# Swapping side chains in a nanobody against a Treponema protein

The target was the putative Se/S carrier protein-like domain-containing protein from Treponema.

Target sequence, possibly a single domain: MKEYLITFHTHYDSLVCMRAVNKTDNAKTGELTAKLVPVPRSVSSSCGTALKLIFKEGLAFDKDYFSQFDYDAFYYLSEDGKYVEV

Starting nanobody, numbered sequentially along the chain: QVQLVESGGGLVQPRGSLRLSCAASGFTSSIALMSWYRQAPGKEREMVSTINVRKGVTNYSDSVKGRFTISRDNAKNTVYLHMNSLKPEDTAVYYCNANDGNSDPWGQGTQVTVSS

Every structure here was a computed model, and every binding outcome was a prediction rather than a measurement.

## Lys55Arg and Ser103His

Predicted binding by the Lys55Arg and Ser103His mutant surpassed that of the starting design. In the binder's CDR2 loop, Lys55 had hydrogen-bonded to the backbone of target Ser67 and Phe69 and rested against Asp70. Arginine kept those bonds and formed a salt bridge with Asp70, plausibly because its broad, charged tip can serve several partners at once. Binder position 103, in CDR3, only grazed target Arg19 before and after. Neither swap was tested alone, and both entered the working design.

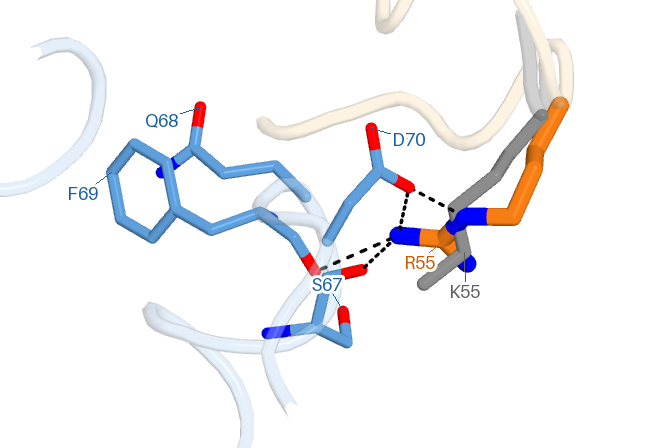
Lys55Arg beside target Ser67, Phe69 and Asp70, with the old side chain gray, the new one orange and target residues blue. Throughout, dashed lines are the polar contacts of just the one model drawn; some don't hold up in repeat predictions, and the text doesn't count them.

## Asn59Glu, Asn99Asp and Gly101Leu

For Asn59Glu, Asn99Asp and Gly101Leu, the computed call was far worse than the working design. Framework residue Asn59 had lain against target Gln68, at the edge of CDR2. In CDR3, Asn99 had touched target Val16 and Arg19 and hydrogen-bonded to the Val16 backbone, while the backbone of Gly101 bonded to Arg19. The mutant could not be placed reliably, leaving the responsible swap unclear, and it was dropped.

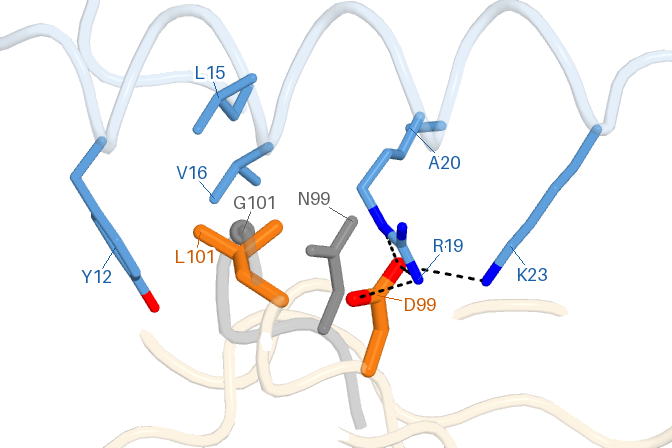
Gly101Leu and Asn99Asp near target Tyr12, Val16 and Arg19.

## Ser29Phe, Asn102Leu and His103Ser

The set Ser29Phe, Asn102Leu and His103Ser outperformed the working design in the prediction. The binder's Leu102 retained the backbone hydrogen bond to target Arg19 and added packing against Tyr12, whose aromatic ring is a natural partner for leucine. Binder position 29, in CDR1, had no consistent contact either way, and the restored Ser103 still only brushed Arg19.

Elsewhere, binder Ser30, Ala32 and Val57 lost contacts with target Tyr12, Val16 and Ser67, respectively. The new hydrophobic packing may have outweighed these losses, although its contribution was not isolated. All three swaps were carried forward.

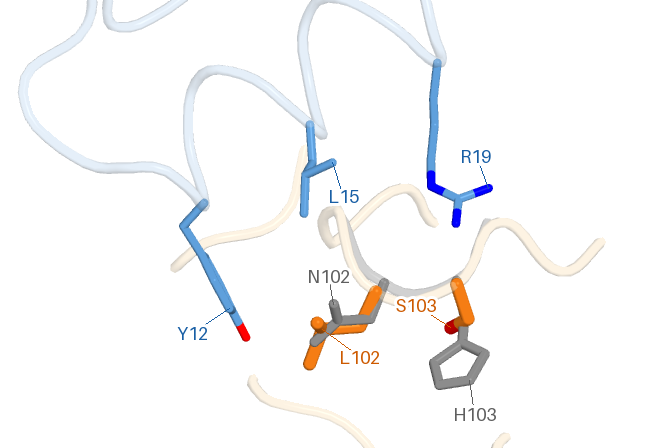
Asn102Leu and His103Ser beside target Tyr12, Leu15 and Arg19.

## Thr50Leu and Asp100Asn

Thr50Leu with Asp100Asn was predicted to be a major setback. Thr50 in CDR2 had hydrogen-bonded to target Gln68, whereas Asp100 in CDR3 had scarcely reached target Tyr12 and Val16. No dependable complex emerged. Leucine is bulkier than threonine and has no hydroxyl, so disruption at Gln68 was one possible cause. Neither swap was kept.

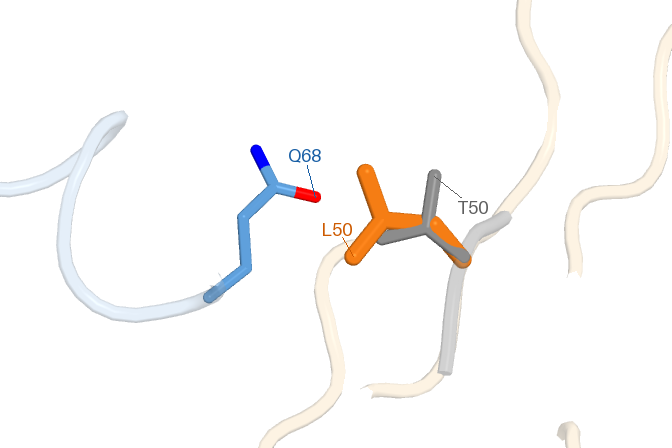
Thr50Leu beside target Gln68, overlaid on the earlier design's pose.

## Asn99Val and Leu102Tyr

According to the model, Asn99Val with Leu102Tyr strongly disfavored complex formation, and the working design stood. Valine removed the polar group from a CDR3 residue that had bonded to the backbone of target Val16. Tyrosine put a larger ring where the binder's leucine had met target Tyr12. Either could have spoiled the loop's fit against this helix, but the mutant's placement was too uncertain to tell.

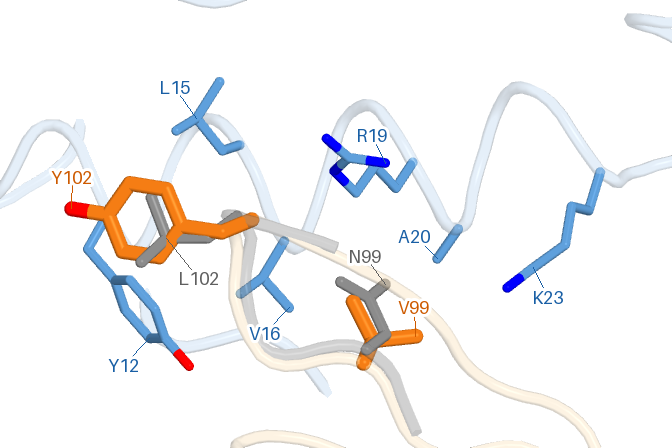
Asn99Val and Leu102Tyr near target Tyr12, Val16 and Arg19.

## Ala32Ser

Taken alone, Ala32Ser was expected to make binding far weaker than in the working design. Ala32 in CDR1 no longer had a stable target contact, and serine gained one with Val16. Meanwhile, binder Arg54 stopped packing against target Asp70, and binder Asn99 against target Arg19. These modest shifts did not readily explain so large a decline. Alanine stayed.

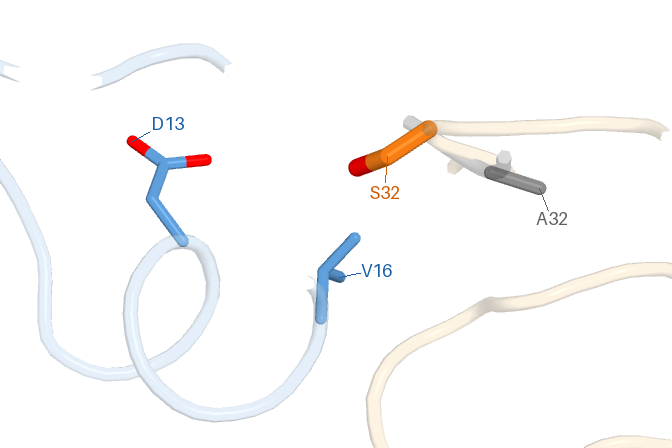
Ala32Ser beside target Asp13 and Val16.

## Arg55Tyr

Modelled binding by the Arg55Tyr mutant trailed far behind that of the working design. Tyrosine touched and hydrogen-bonded to target Asp70, but gave up arginine's salt bridge and its bonds to the backbone of target Ser67 and Phe69. The binder's Asn52 also lost its hydrogen bond to Asp70, and Arg54 its packing there. A neutral ring apparently could not sustain the polar network around this acidic loop residue, and arginine was retained.

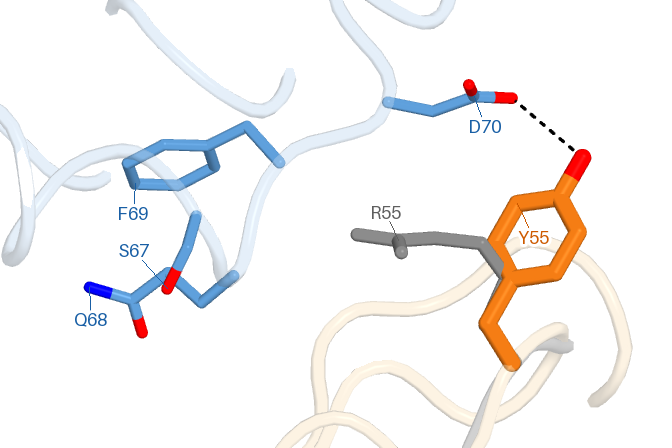
Arg55Tyr beside target Ser67, Phe69 and Asp70.

## Val57Ala and Asp100Ser

The predicted verdict on Val57Ala with Asp100Ser was much worse, and both were discarded. Shortening Val57 in CDR2 may have removed its packing against target Gln68. Binder Asp100 had hardly touched the target, though it could have helped shape CDR3. Without a trustworthy complex, these possibilities could not be separated.

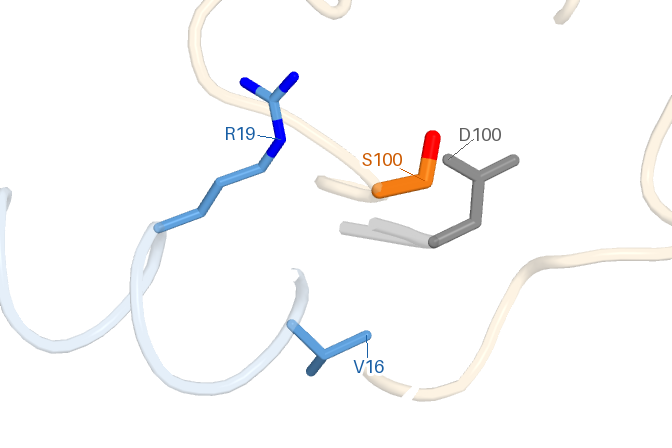
Asp100Ser near target Val16 and Arg19, overlaid on the earlier design's pose.

## Gly101Thr

Gly101Thr underperformed the working design by a wide computed margin. The binder's Gly101 had hydrogen-bonded to target Arg19 through its backbone, and this swap alone left no convincing bound arrangement. Glycine fits tight spaces and permits backbone angles that other residues resist, so threonine may have crowded the helix or reshaped the loop. Glycine remained.

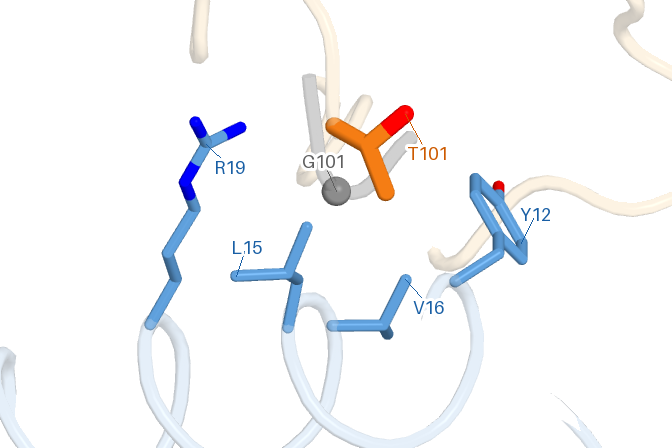
Gly101Thr beside target Tyr12, Leu15, Val16 and Arg19.

## Asp100Glu and Leu102Asp

Asp100Glu with Leu102Asp was likely a severe setback, judging by the prediction. The first swap lengthened an acidic CDR3 side chain at the interface's margin. The second replaced the leucine lying against target Tyr12 with a carboxylate, which is costly to shield from water. That mismatch offered a possible explanation, but the model settled on no clear pose. The pair was rejected.

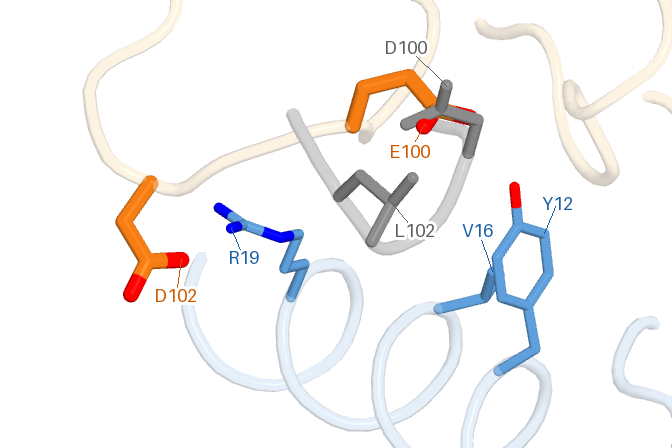
Leu102Asp and Asp100Glu near target Tyr12, Val16 and Arg19, overlaid on the earlier design's pose.

## Asn59Leu and Asn99Leu

Asn59Leu with Asn99Leu left predicted complex formation about the same. Binder position 59 exchanged contact with target Gln68 for Tyr65. Binder Leu99 gave up asparagine's hydrogen bond but nestled against target Val16, Arg19 and Ala20. The backbones of binder Ile31 and Asp100 gained bonds to target Tyr12, while binder Leu102 and Asp104 lost packing against Tyr12 and Arg19, respectively. Gains and losses seemingly cancelled, and the working design was unchanged.

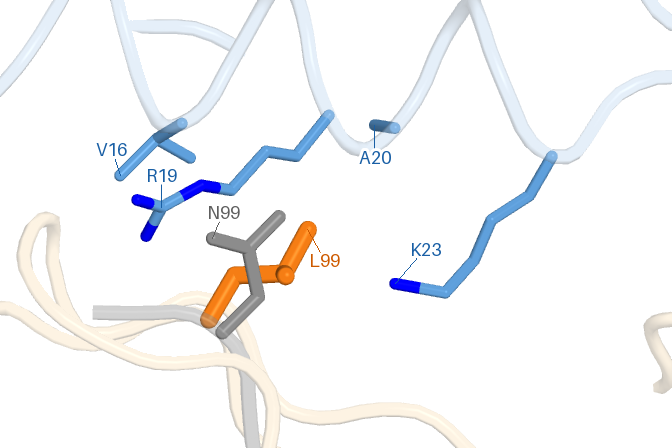
Asn99Leu beside target Val16, Arg19, Ala20 and Lys23.

## Gly101Ile

On its own, Gly101Ile gave a mutant predicted to bind far less tightly than the working design. Where glycine had offered its backbone to target Arg19, no reliable contacts could now be assigned. Polar threonine and nonpolar isoleucine had fared alike, suggesting a problem of space or backbone geometry more than polarity. The swap was dropped.

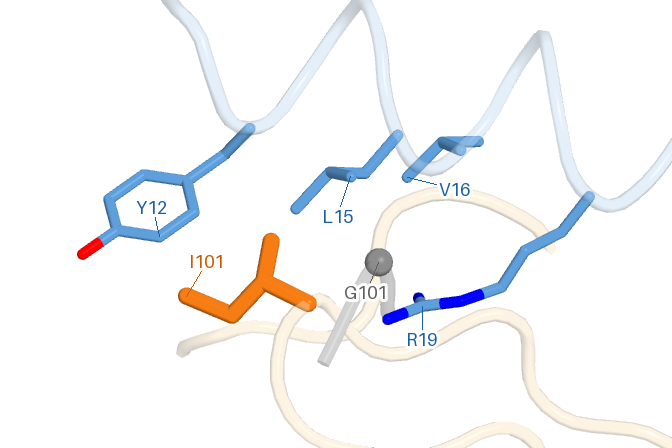
Gly101Ile beside target Tyr12, Leu15, Val16 and Arg19.

## Thr50Asn, Gly101Leu and Ser103Arg

With Thr50Asn, Gly101Leu and Ser103Arg, computed binding fell far short of the working design's. The swaps altered a hydrogen-bond partner of target Gln68, replaced the sensitive CDR3 glycine and introduced positive charge near target Arg19. The complex was poorly defined. Losing glycine might have been enough, so this discarded mutant said little about the other two swaps.

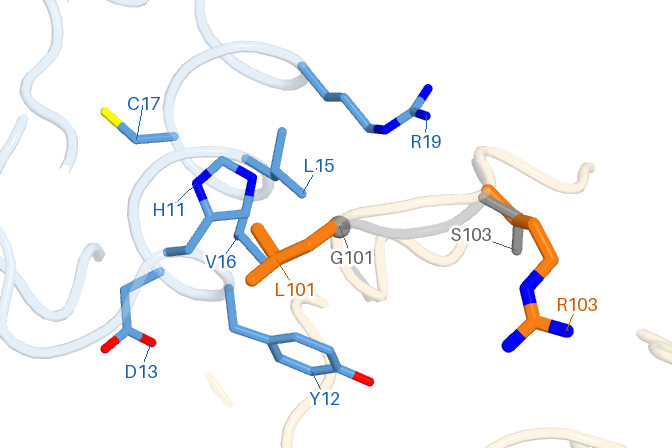
Gly101Leu and Ser103Arg near target Tyr12, Val16 and Arg19, overlaid on the earlier design's pose.

## Arg54His, Arg55His and Asp100Met

For Arg54His, Arg55His and Asp100Met, the model's call was far worse, and none was adopted. Both CDR2 arginines had formed salt bridges with target Asp70, and Arg54 also with target Asp13. Histidine is shorter and mostly uncharged at neutral pH, so it probably could not replace them. No credible pose was available to check this, or to assess methionine in CDR3.

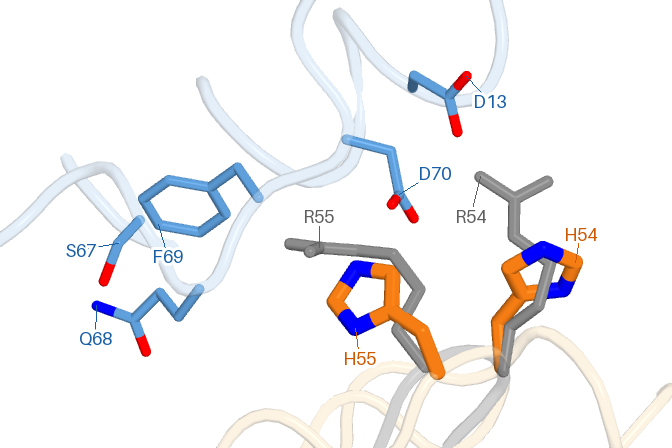
Arg54His and Arg55His near target Asp13, Phe69 and Asp70, overlaid on the earlier design's pose.

## Leu33Phe, Asn97Asp and Leu102Asp

The set Leu33Phe, Asn97Asp and Leu102Asp greatly underperformed the working design in predicted binding. In CDR1, Phe33 kept leucine's contacts with target Val16 and Phe69 and added Ala20 and Gln68. In CDR3, Asp97 turned a glancing contact with target Lys23 into a salt bridge. The backbone of binder Ile31 also gained a bond to target Tyr12.

However, binder Asp102 kept only its backbone bond to target Arg19, losing the Tyr12 packing, and binder Asp104 no longer leaned on Arg19. Crowding or poorly accommodated charge may have offset the gains, but the contacts alone did not explain the drop. The set was left behind.

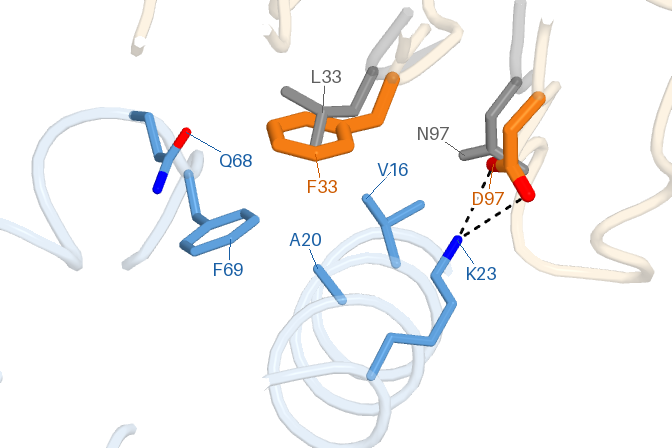
Leu33Phe and Asn97Asp among target Val16, Ala20, Lys23, Gln68 and Phe69.

## Gly101Leu and Leu102Trp

Gly101Leu with Leu102Trp was a large predicted step backward and was not kept. Both swaps added bulk where CDR3 had met target Arg19 and Tyr12, and the binder found no well-supported position. This agreed with the other glycine replacements, so tryptophan could not be judged separately.

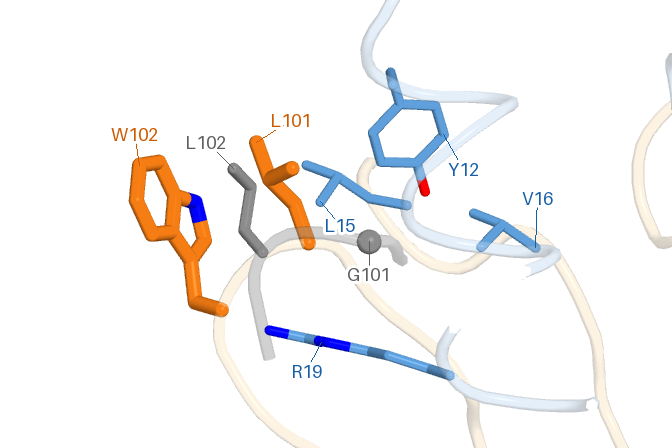
Gly101Leu and Leu102Trp beside target Tyr12, Val16 and Arg19.

## Leu33Val and Asn99Ile

Leu33Val with Asn99Ile was computed to disfavor complex formation heavily, leaving the working design in place. Valine may have been too short to span target Val16 and Phe69 as binder Leu33 had. Isoleucine, like the valine tried earlier at binder position 99, branches close to the backbone and may have fitted less easily than leucine. With paired swaps and an uncertain pose, both ideas remained tentative.

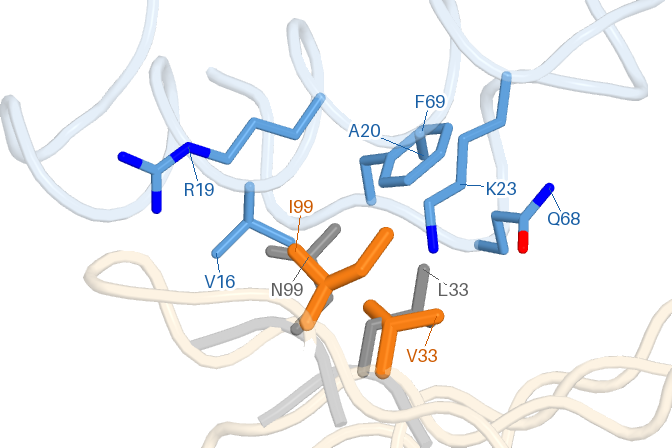
Asn99Ile and Leu33Val near target Val16, Arg19 and Phe69.

## Asn99Asp

Taken alone, Asn99Asp produced a mutant predicted to bind more tightly than the working design. Aspartate stayed against target Val16 and traded the hydrogen bond to its backbone for a salt bridge with target Arg19. Binder Val57 regained contact with target Ser67, while binder Arg54 lost packing against Asp70 but kept that salt bridge.

Adding a complementary charge with almost no change in size probably explained the gain, and the swap was carried forward. Its earlier poor showing therefore pointed to its companions, Asn59Glu and especially Gly101Leu.

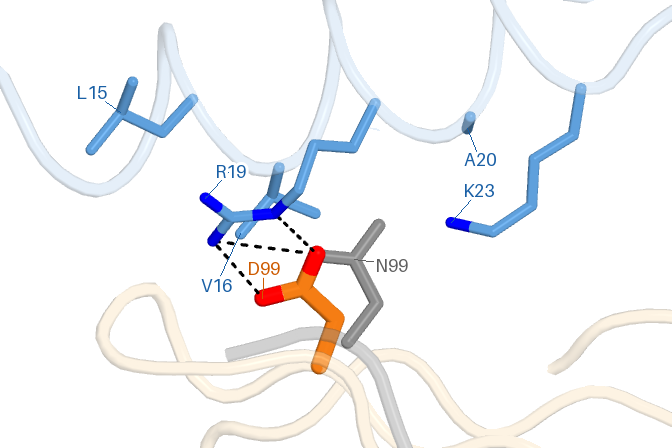
Asn99Asp beside target Val16, Arg19 and Lys23.

## Arg54Asp

Predicted binding by the Arg54Asp mutant lagged far behind that of the working design. The swap reversed the charge of a CDR2 residue that had paired with target Asp70. Attraction presumably became repulsion, although no reliable complex was obtained to show it. Arginine stayed.

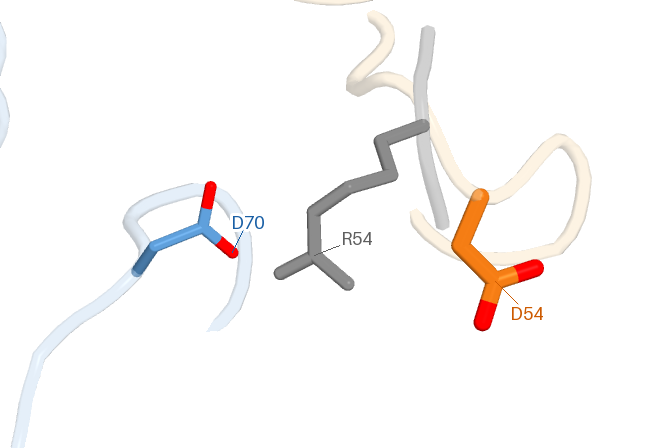
Arg54Asp beside target Asp70, overlaid on the earlier design's pose.

## Ser29Phe, Lys55Arg, Asn99Asp and Asn102Leu together

The best design overall carried these four swaps. It had a confidently modelled interface and far better predicted binding than the start.

Final sequence: QVQLVESGGGLVQPRGSLRLSCAASGFTFSIALMSWYRQAPGKEREMVSTINVRRGVTNYSDSVKGRFTISRDNAKNTVYLHMNSLKPEDTAVYYCNADDGLSDPWGQGTQVTVSS

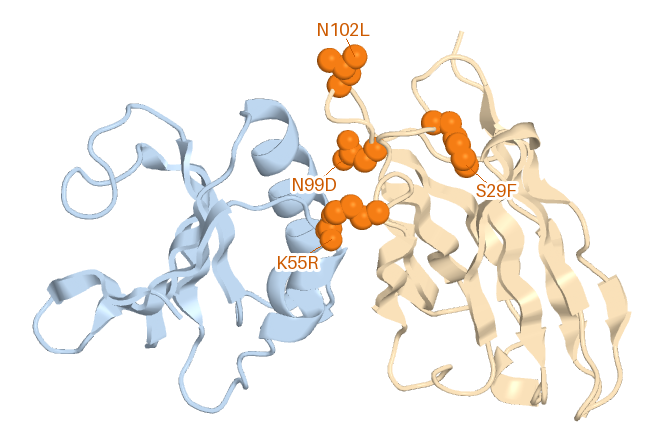
The whole final complex, with the target pale blue, the binder pale orange and side chains that differ from the start as orange spheres.

Around target Ser67 to Asp70, the predictions favored a polar, positively charged CDR2. Binder Arg54 and Arg55 paired with Asp70, Thr50 and Asn52 supplied hydrogen bonds, and Val57 added packing. Nearby, the medium-sized hydrophobic Leu33 in CDR1 bridged target Phe69 and Val16.

Along the target helix from Tyr12 to Lys23, they favored a CDR3 with small acidic side chains facing positive charges: binder Asp99 at target Arg19, and binder Asp104 at target Lys23. Glycine was preferred at binder position 101, next to a hydrophobic Leu102 against target Tyr12. The framework's aromatic Tyr37 and Trp106 also met Lys23, and its Glu44 paired with target Lys28.

The clearest things to avoid, each predicted from single swaps, were a bulky side chain at binder position 101, an acid at 54, tyrosine at 55 and serine at 32. Evidence against aspartate at 102, or against replacing Leu33, Thr50, Val57 or Asp100, was less direct because those swaps always had company. Overall, the predictions favored matching the target's charges with side chains of similar size, and extra contacts alone did not ensure improvement.